The target is a carrier domain-containing protein from Desulfovibrio, or possibly one domain of it. The site is a mostly helical surface where exposed hydrophobic side chains lie among a few charged ones, and the binder is a nanobody.

Target sequence: MQHNEFIDIFKDVIQSDSDIAMDSTLEGIEEWDSMAMMALIAYFDVKLGITVTFDQLHALKCVRDVALLVPGFEA

Starting nanobody: QVQLVESGGGLVQAGDSLRLSCAASGRTFEIRMMGWFRQAPGKERERVASILLSTGGTDYADSVKGRFTISRDNAKRTLYLQMNTLKPEDTAVYYCAAFDRSLRFYWGQGTQVTVSS

Every structure and binding outcome here is computed, not measured. Numbering runs sequentially along each chain and follows no antibody scheme.

At the outset, the nanobody uses all three CDR loops and part of its framework, including Phe37 and Trp107 against target Met35. Each variant is made from the template, meaning the best design so far.

## Variant 1: position 33

In CDR1 we have methionine 33 to isoleucine. The methionine lies against target Met38, Ile41, Ala42 and Phe54. Predicted affinity improves, and this becomes the template.

Ile33 touches only target Met38 and Ile41, so added contact is not the explanation. Perhaps the stiffer, branched side chain costs less to hold in place.

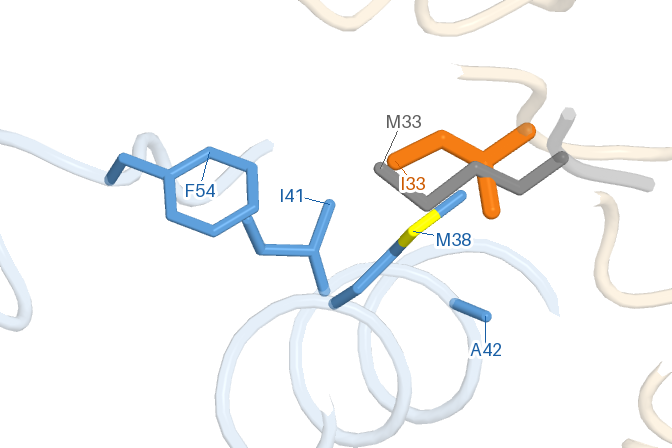
Methionine 33 (gray) to isoleucine (orange), with target Met38, Ile41, Ala42 and Phe54 in blue. These views use one predicted model apiece and draw its polar contacts as dashes; the discussion ignores those that don't recur across predictions.

## Variant 2: position 32

Next door, arginine 32 to methionine replaces a residue resting on target Val46. The expected effect on affinity is beneficial, and the mutation is kept.

Met32 covers target Ala42 as well as Val46, a patch that probably prefers an uncharged partner. Other binder residues adjust: Ile33 trades target Ile41 for Ala42, Leu103 reaches target Asp12 and Val13, and Asp59 no longer sits near the like charge of target Asp55.

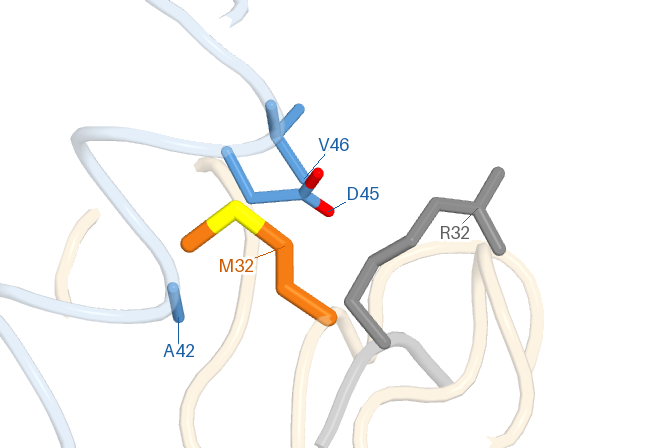
Arginine 32 to methionine, with target Ala42, Asp45 and Val46.

## Variant 3: position 101

Arginine 101 to isoleucine alters a CDR3 residue that only grazes target Val46 and Lys47. Set against the template, the variant is indistinguishable in predicted binding and is not kept. Isoleucine grazes the same residues, suggesting a peripheral position.

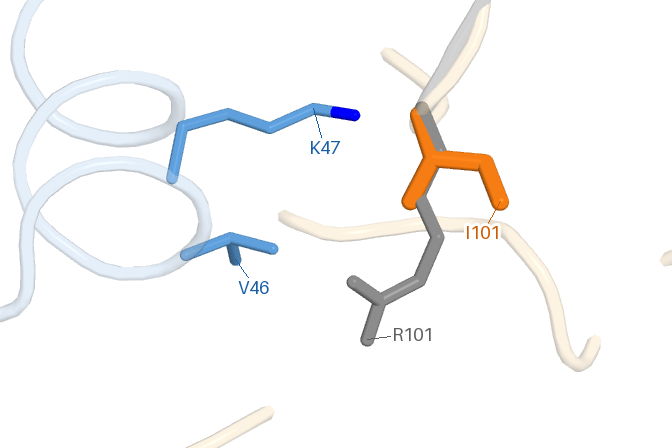
Arginine 101 to isoleucine, with target Val46 and Lys47.

## Variant 4: positions 33 and 50

Isoleucine 33 to valine comes with serine 50 to glycine in CDR2. Both original residues touch target Met38, and the isoleucine also meets Ala42. With these mutations in place, the binder is predicted to fall far short of the template.

No reliable binding mode emerges. Trimming both side chains may leave target Met38 poorly enclosed, but neither mutation can be blamed alone.

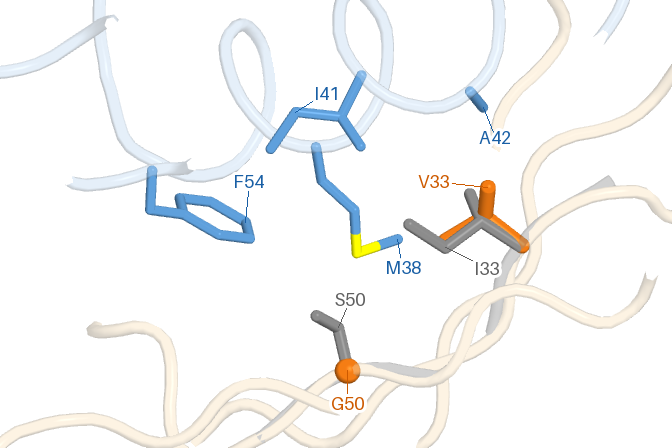
Isoleucine 33 to valine and serine 50 to glycine, laid onto the template's pose, with target Met38, Ile41, Ala42 and Phe54.

## Variant 5: positions 32 and 59

Here methionine 32 to isoleucine accompanies aspartate 59 to serine in CDR2. The methionine contacts target Ala42 and Val46, the aspartate target Phe54. As modelled, this binder engages the target about as tightly as the template, which stays.

Both replacements keep those contacts, and Ile32 adds target Asp45. Nearby packing rearranges, with gains and losses that may cancel.

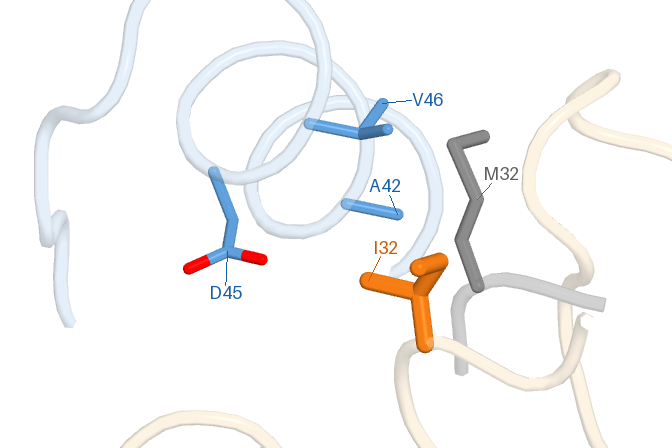
Methionine 32 to isoleucine, with target Ala42, Asp45 and Val46.

## Variant 6: position 99

Phenylalanine 99 to tryptophan enlarges a CDR3 ring that sits on target Ala39. In predicted binding, this makes the nanobody far inferior to the template. The variant cannot be placed with confidence; plausibly the indole is too bulky to lie so close to the helix.

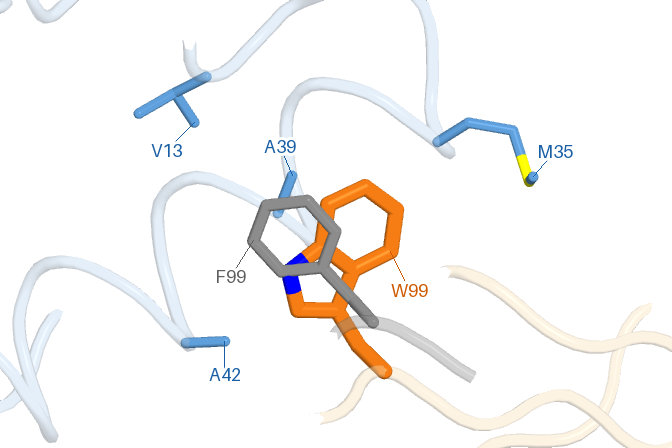
Phenylalanine 99 to tryptophan, with target Val13, Met35, Ala39 and Ala42.

## Variant 7: positions 54 and 105

Serine 54 to asparagine in CDR2 is paired with phenylalanine 105 to valine in CDR3. The serine hydrogen-bonds to target Asp45, while the ring spans target Met35, Met38 and Ala39. Predicted affinity is greatly reduced.

There is no dependable complex to inspect. Valine may be too short for the methionines, asparagine may spoil the hydrogen bond, or both.

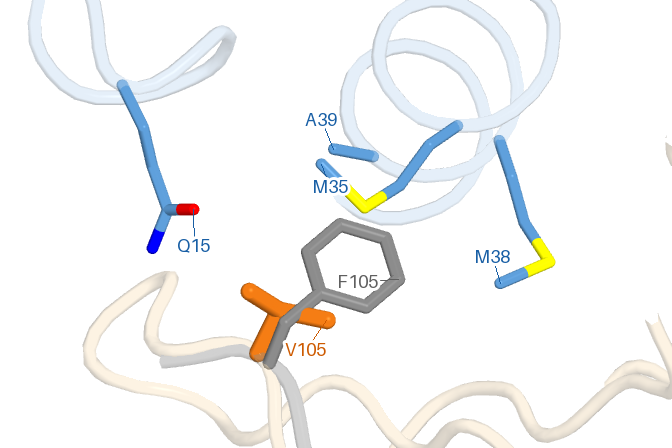
Phenylalanine 105 to valine, with target Gln15, Met35, Met38 and Ala39.

## Variant 8: position 103

Leucine 103 to histidine changes a CDR3 residue that touches target Asp12, Val13 and Tyr43 and has a backbone hydrogen bond with Gln15. Essentially no effect on affinity is expected, so leucine stays.

Histidine preserves all this and hydrogen-bonds to target Asp12, while binder Asp59 bonds to the backbone of target Phe54. Desolvating the imidazole may offset these gains, as may binder Asp62 approaching target Asp55.

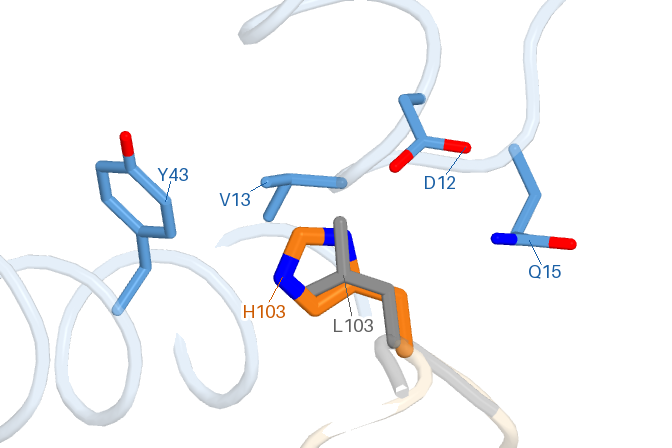
Leucine 103 to histidine, with target Asp12, Val13, Gln15 and Tyr43.

## Variant 9: positions 103 and 105

Leucine 103 to tyrosine is combined with phenylalanine 105 to leucine. The original leucine lies on target Asp12, Val13 and Tyr43, the phenylalanine on target Met35, Met38 and Ala39. Compared with the template, computed binding is far inferior.

Tyr103 retains its predecessor's contacts, but Leu105 reaches only target Met35. That casts suspicion on position 105, although this pair alone cannot settle it.

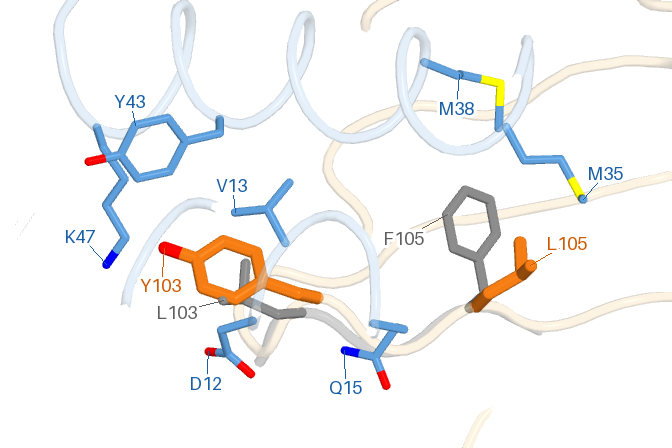
Leucine 103 to tyrosine and phenylalanine 105 to leucine, with target Asp12, Val13, Met35, Met38 and Tyr43.

## Variant 10: position 99

Phenylalanine 99 to aspartate swaps the ring on target Ala39 for a small acid. With it in place, the binder is predicted to underperform the template by a wide margin.

Asp99 still touches that alanine, but binder Phe105 loses it, and Leu103 loses target Tyr43. A charge against nonpolar surface is probably costly and seems to unsettle CDR3.

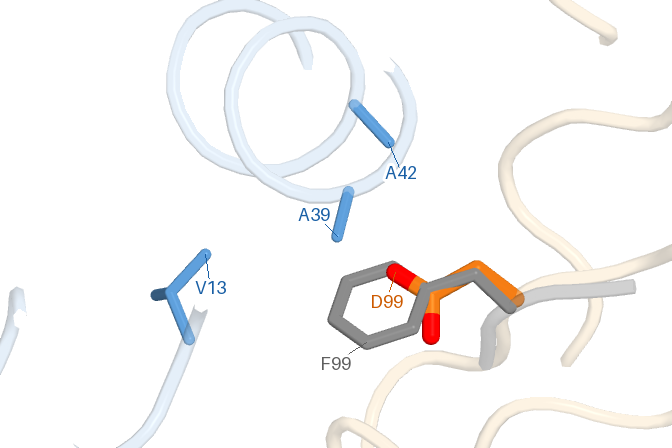
Phenylalanine 99 to aspartate, with target Val13, Ala39 and Ala42.

## Variant 11: position 103

Leucine 103 to tyrosine now comes alone, at the contact with target Asp12, Val13 and Tyr43. This binder is predicted to engage the target more tightly than the template, and replaces it.

Tyrosine keeps those partners and the backbone bond with target Gln15, perhaps covering the patch more fully. Binder Phe99 gains target Ala42, and Asp59 hydrogen-bonds to the backbone of target Phe54, but both also happened with histidine and cannot alone explain the gain. Leu105 now looks responsible for the loss in variant 9.

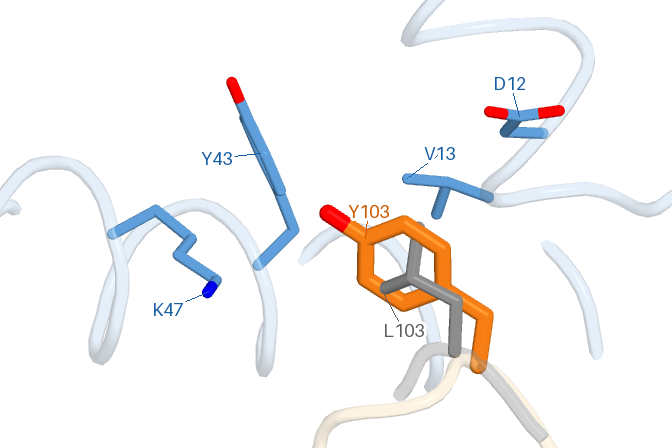
Leucine 103 to tyrosine, with target Asp12, Val13, Tyr43 and Lys47.

## Variant 12: positions 33 and 105

Isoleucine 33 to leucine comes with phenylalanine 105 to tyrosine. The isoleucine contacts target Met38 and Ala42, the phenylalanine target Met35, Met38 and Ala39. For binding, the pair is expected to leave the nanobody far inferior to the template.

No convincing pose results. Altered branching or an added hydroxyl could disturb the fit around target Met38, but their effects cannot be separated.

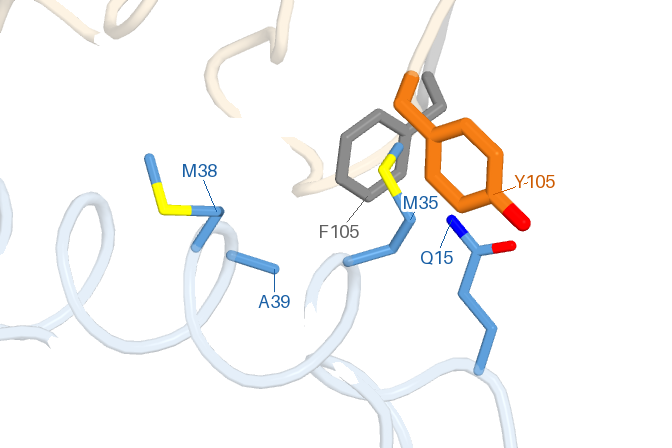
Phenylalanine 105 to tyrosine, with target Gln15, Met35, Met38 and Ala39.

## Variant 13: position 55

Threonine 55 to valine changes a CDR2 residue that just brushes target Asp45. Predicted affinity is about unchanged, and the template stands. Valine makes no persistent contact, so the threonine hydroxyl probably contributes little.

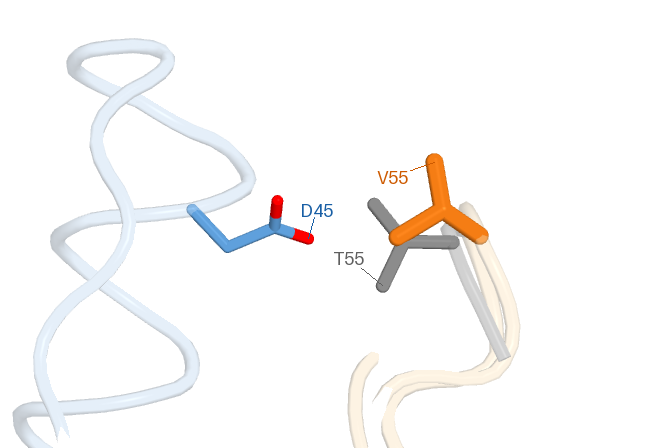
Threonine 55 to valine, with target Asp45.

## Variant 14: position 35

Glycine 35 to threonine adds a side chain where CDR1 scarcely meets target Met38. The computed effect on affinity is detrimental.

Thr35 does contact that methionine, but binder Arg47, Leu52 and Asp59 lose their packing against target Ser34, Ile41 and Phe54, respectively. Binder Asp62 also nears target Asp55. The added bulk seems to nudge the target out of position.

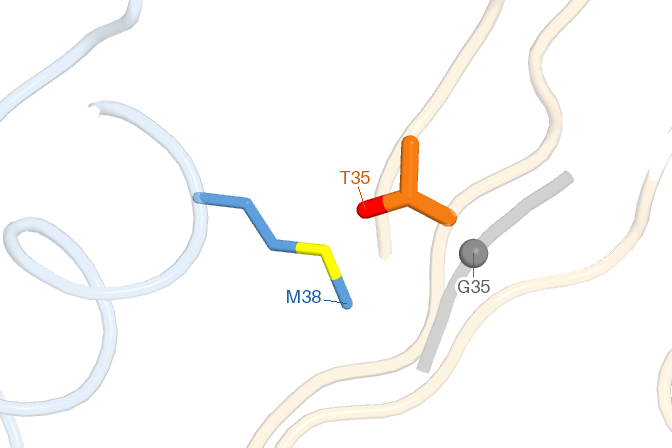
Glycine 35 to threonine, with target Met38.

## Variant 15: positions 59 and 103

Aspartate 59 to methionine accompanies tyrosine 103 to methionine. The aspartate touches target Phe54 and hydrogen-bonds to its backbone; the tyrosine covers target Asp12, Val13 and Tyr43. Set beside the template, the variant has far weaker predicted binding.

Met59 touches target Ile41 and Phe54 without the hydrogen bond. Met103 keeps the tyrosine's partners, while binder Phe99 loses target Ala42. These modest changes do not readily explain so large a drop, and either mutation could contribute.

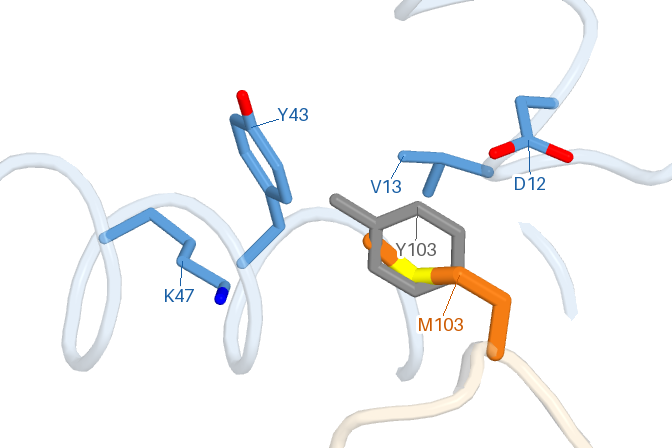
Tyrosine 103 to methionine, with target Asp12, Val13, Tyr43 and Lys47.

## Variant 16: positions 50 and 55

Serine 50 to threonine and threonine 55 to asparagine both lie in CDR2. The serine now only skims target Met38 and Phe54, and Thr55 skims target Asp45. With both mutations, the binder is predicted to outbind the template, and both are carried forward.

Thr50 settles against target Met38 and Phe54, while Asn55 stays marginal and Asp59 loses its hydrogen bond to the target backbone. The added methyl at position 50 may fill a gap, though neither mutation is tested alone.

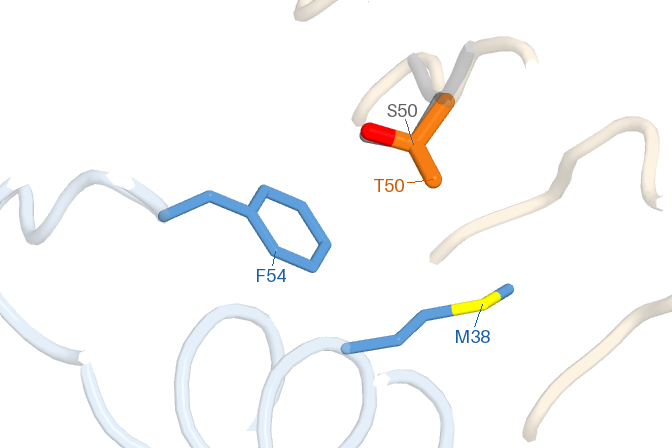
Serine 50 to threonine, with target Met38 and Phe54.

## Variant 17: position 105

Phenylalanine 105 to methionine replaces the ring on target Met35, Met38 and Ala39 with a flexible chain. The modelled binder holds the target about as tightly as the template, so phenylalanine remains.

Met105 gives up the alanine but keeps both target methionines. Since leucine here lost target Met38, reaching that residue may matter more than aromaticity.

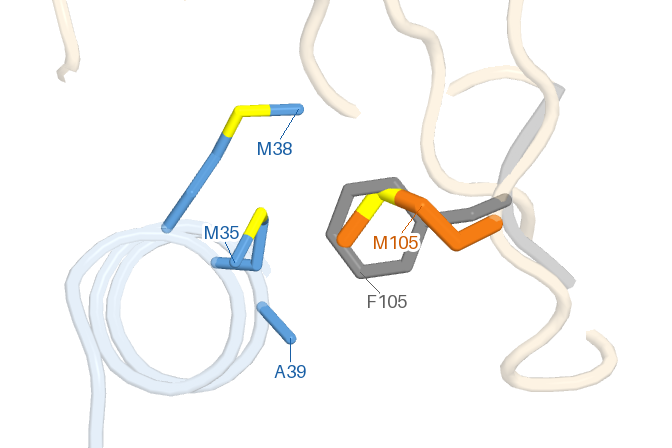
Phenylalanine 105 to methionine, with target Met35, Met38 and Ala39.

## Variant 18: position 103

Tyrosine 103 to leucine restores the original residue against target Asp12, Val13 and Tyr43. Predicted binding is on par with the template, which keeps its tyrosine.

Leucine makes the same contacts, including the backbone bond with target Gln15. Tyrosine's earlier advantage may depend on the surrounding sequence; the contacts do not say why.

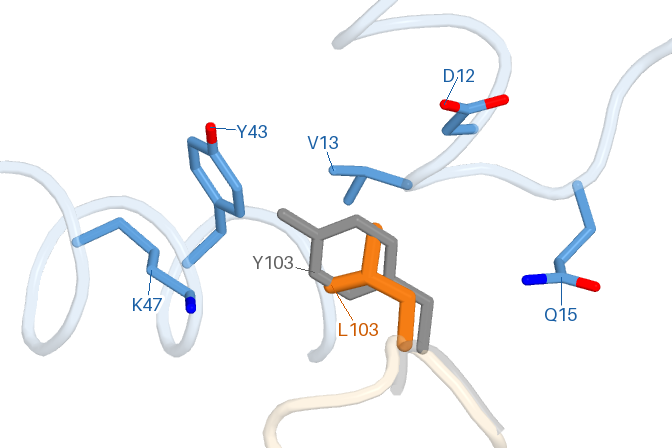
Tyrosine 103 to leucine, with target Asp12, Val13, Gln15, Tyr43 and Lys47.

## The resulting design

The best design is variant 16, predicted to bind far better than the starting nanobody. It carries arginine 32 to methionine, methionine 33 to isoleucine, serine 50 to threonine, threonine 55 to asparagine and leucine 103 to tyrosine.

Final nanobody: QVQLVESGGGLVQAGDSLRLSCAASGRTFEIMIMGWFRQAPGKERERVATILLSNGGTDYADSVKGRFTISRDNAKRTLYLQMNTLKPEDTAVYYCAAFDRSYRFYWGQGTQVTVSS

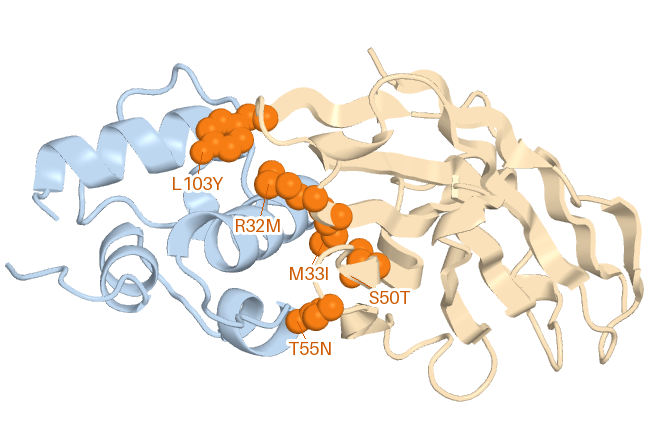
The final complex, with the target pale blue, the binder pale orange and side chains that differ from the start as orange spheres.

The predictions favor a closely fitted hydrophobic surface over target Met35, Met38, Ala39 and Ala42. On the binder, that means isoleucine at 33, phenylalanine at 99, and phenylalanine or methionine at 105, supported by framework Phe37 and Trp107. They also favor a nonpolar residue at 32 against target Val46, probably threonine at 50 against target Met38 and Phe54, and tyrosine or leucine at 103 over target Asp12, Val13 and Tyr43. Binder Ser54 supplies a hydrogen bond to target Asp45, while binder positions 55 and 101 appear tolerant.

They disfavor a bigger ring or an acid at binder position 99, leucine at 105, and threonine in place of Gly35. Valine or leucine at 33 and valine or tyrosine at 105 also deserve caution, although each fares badly only as tested, alongside a second mutation. At the center of this site, side-chain shape appears to matter as much as hydrophobicity.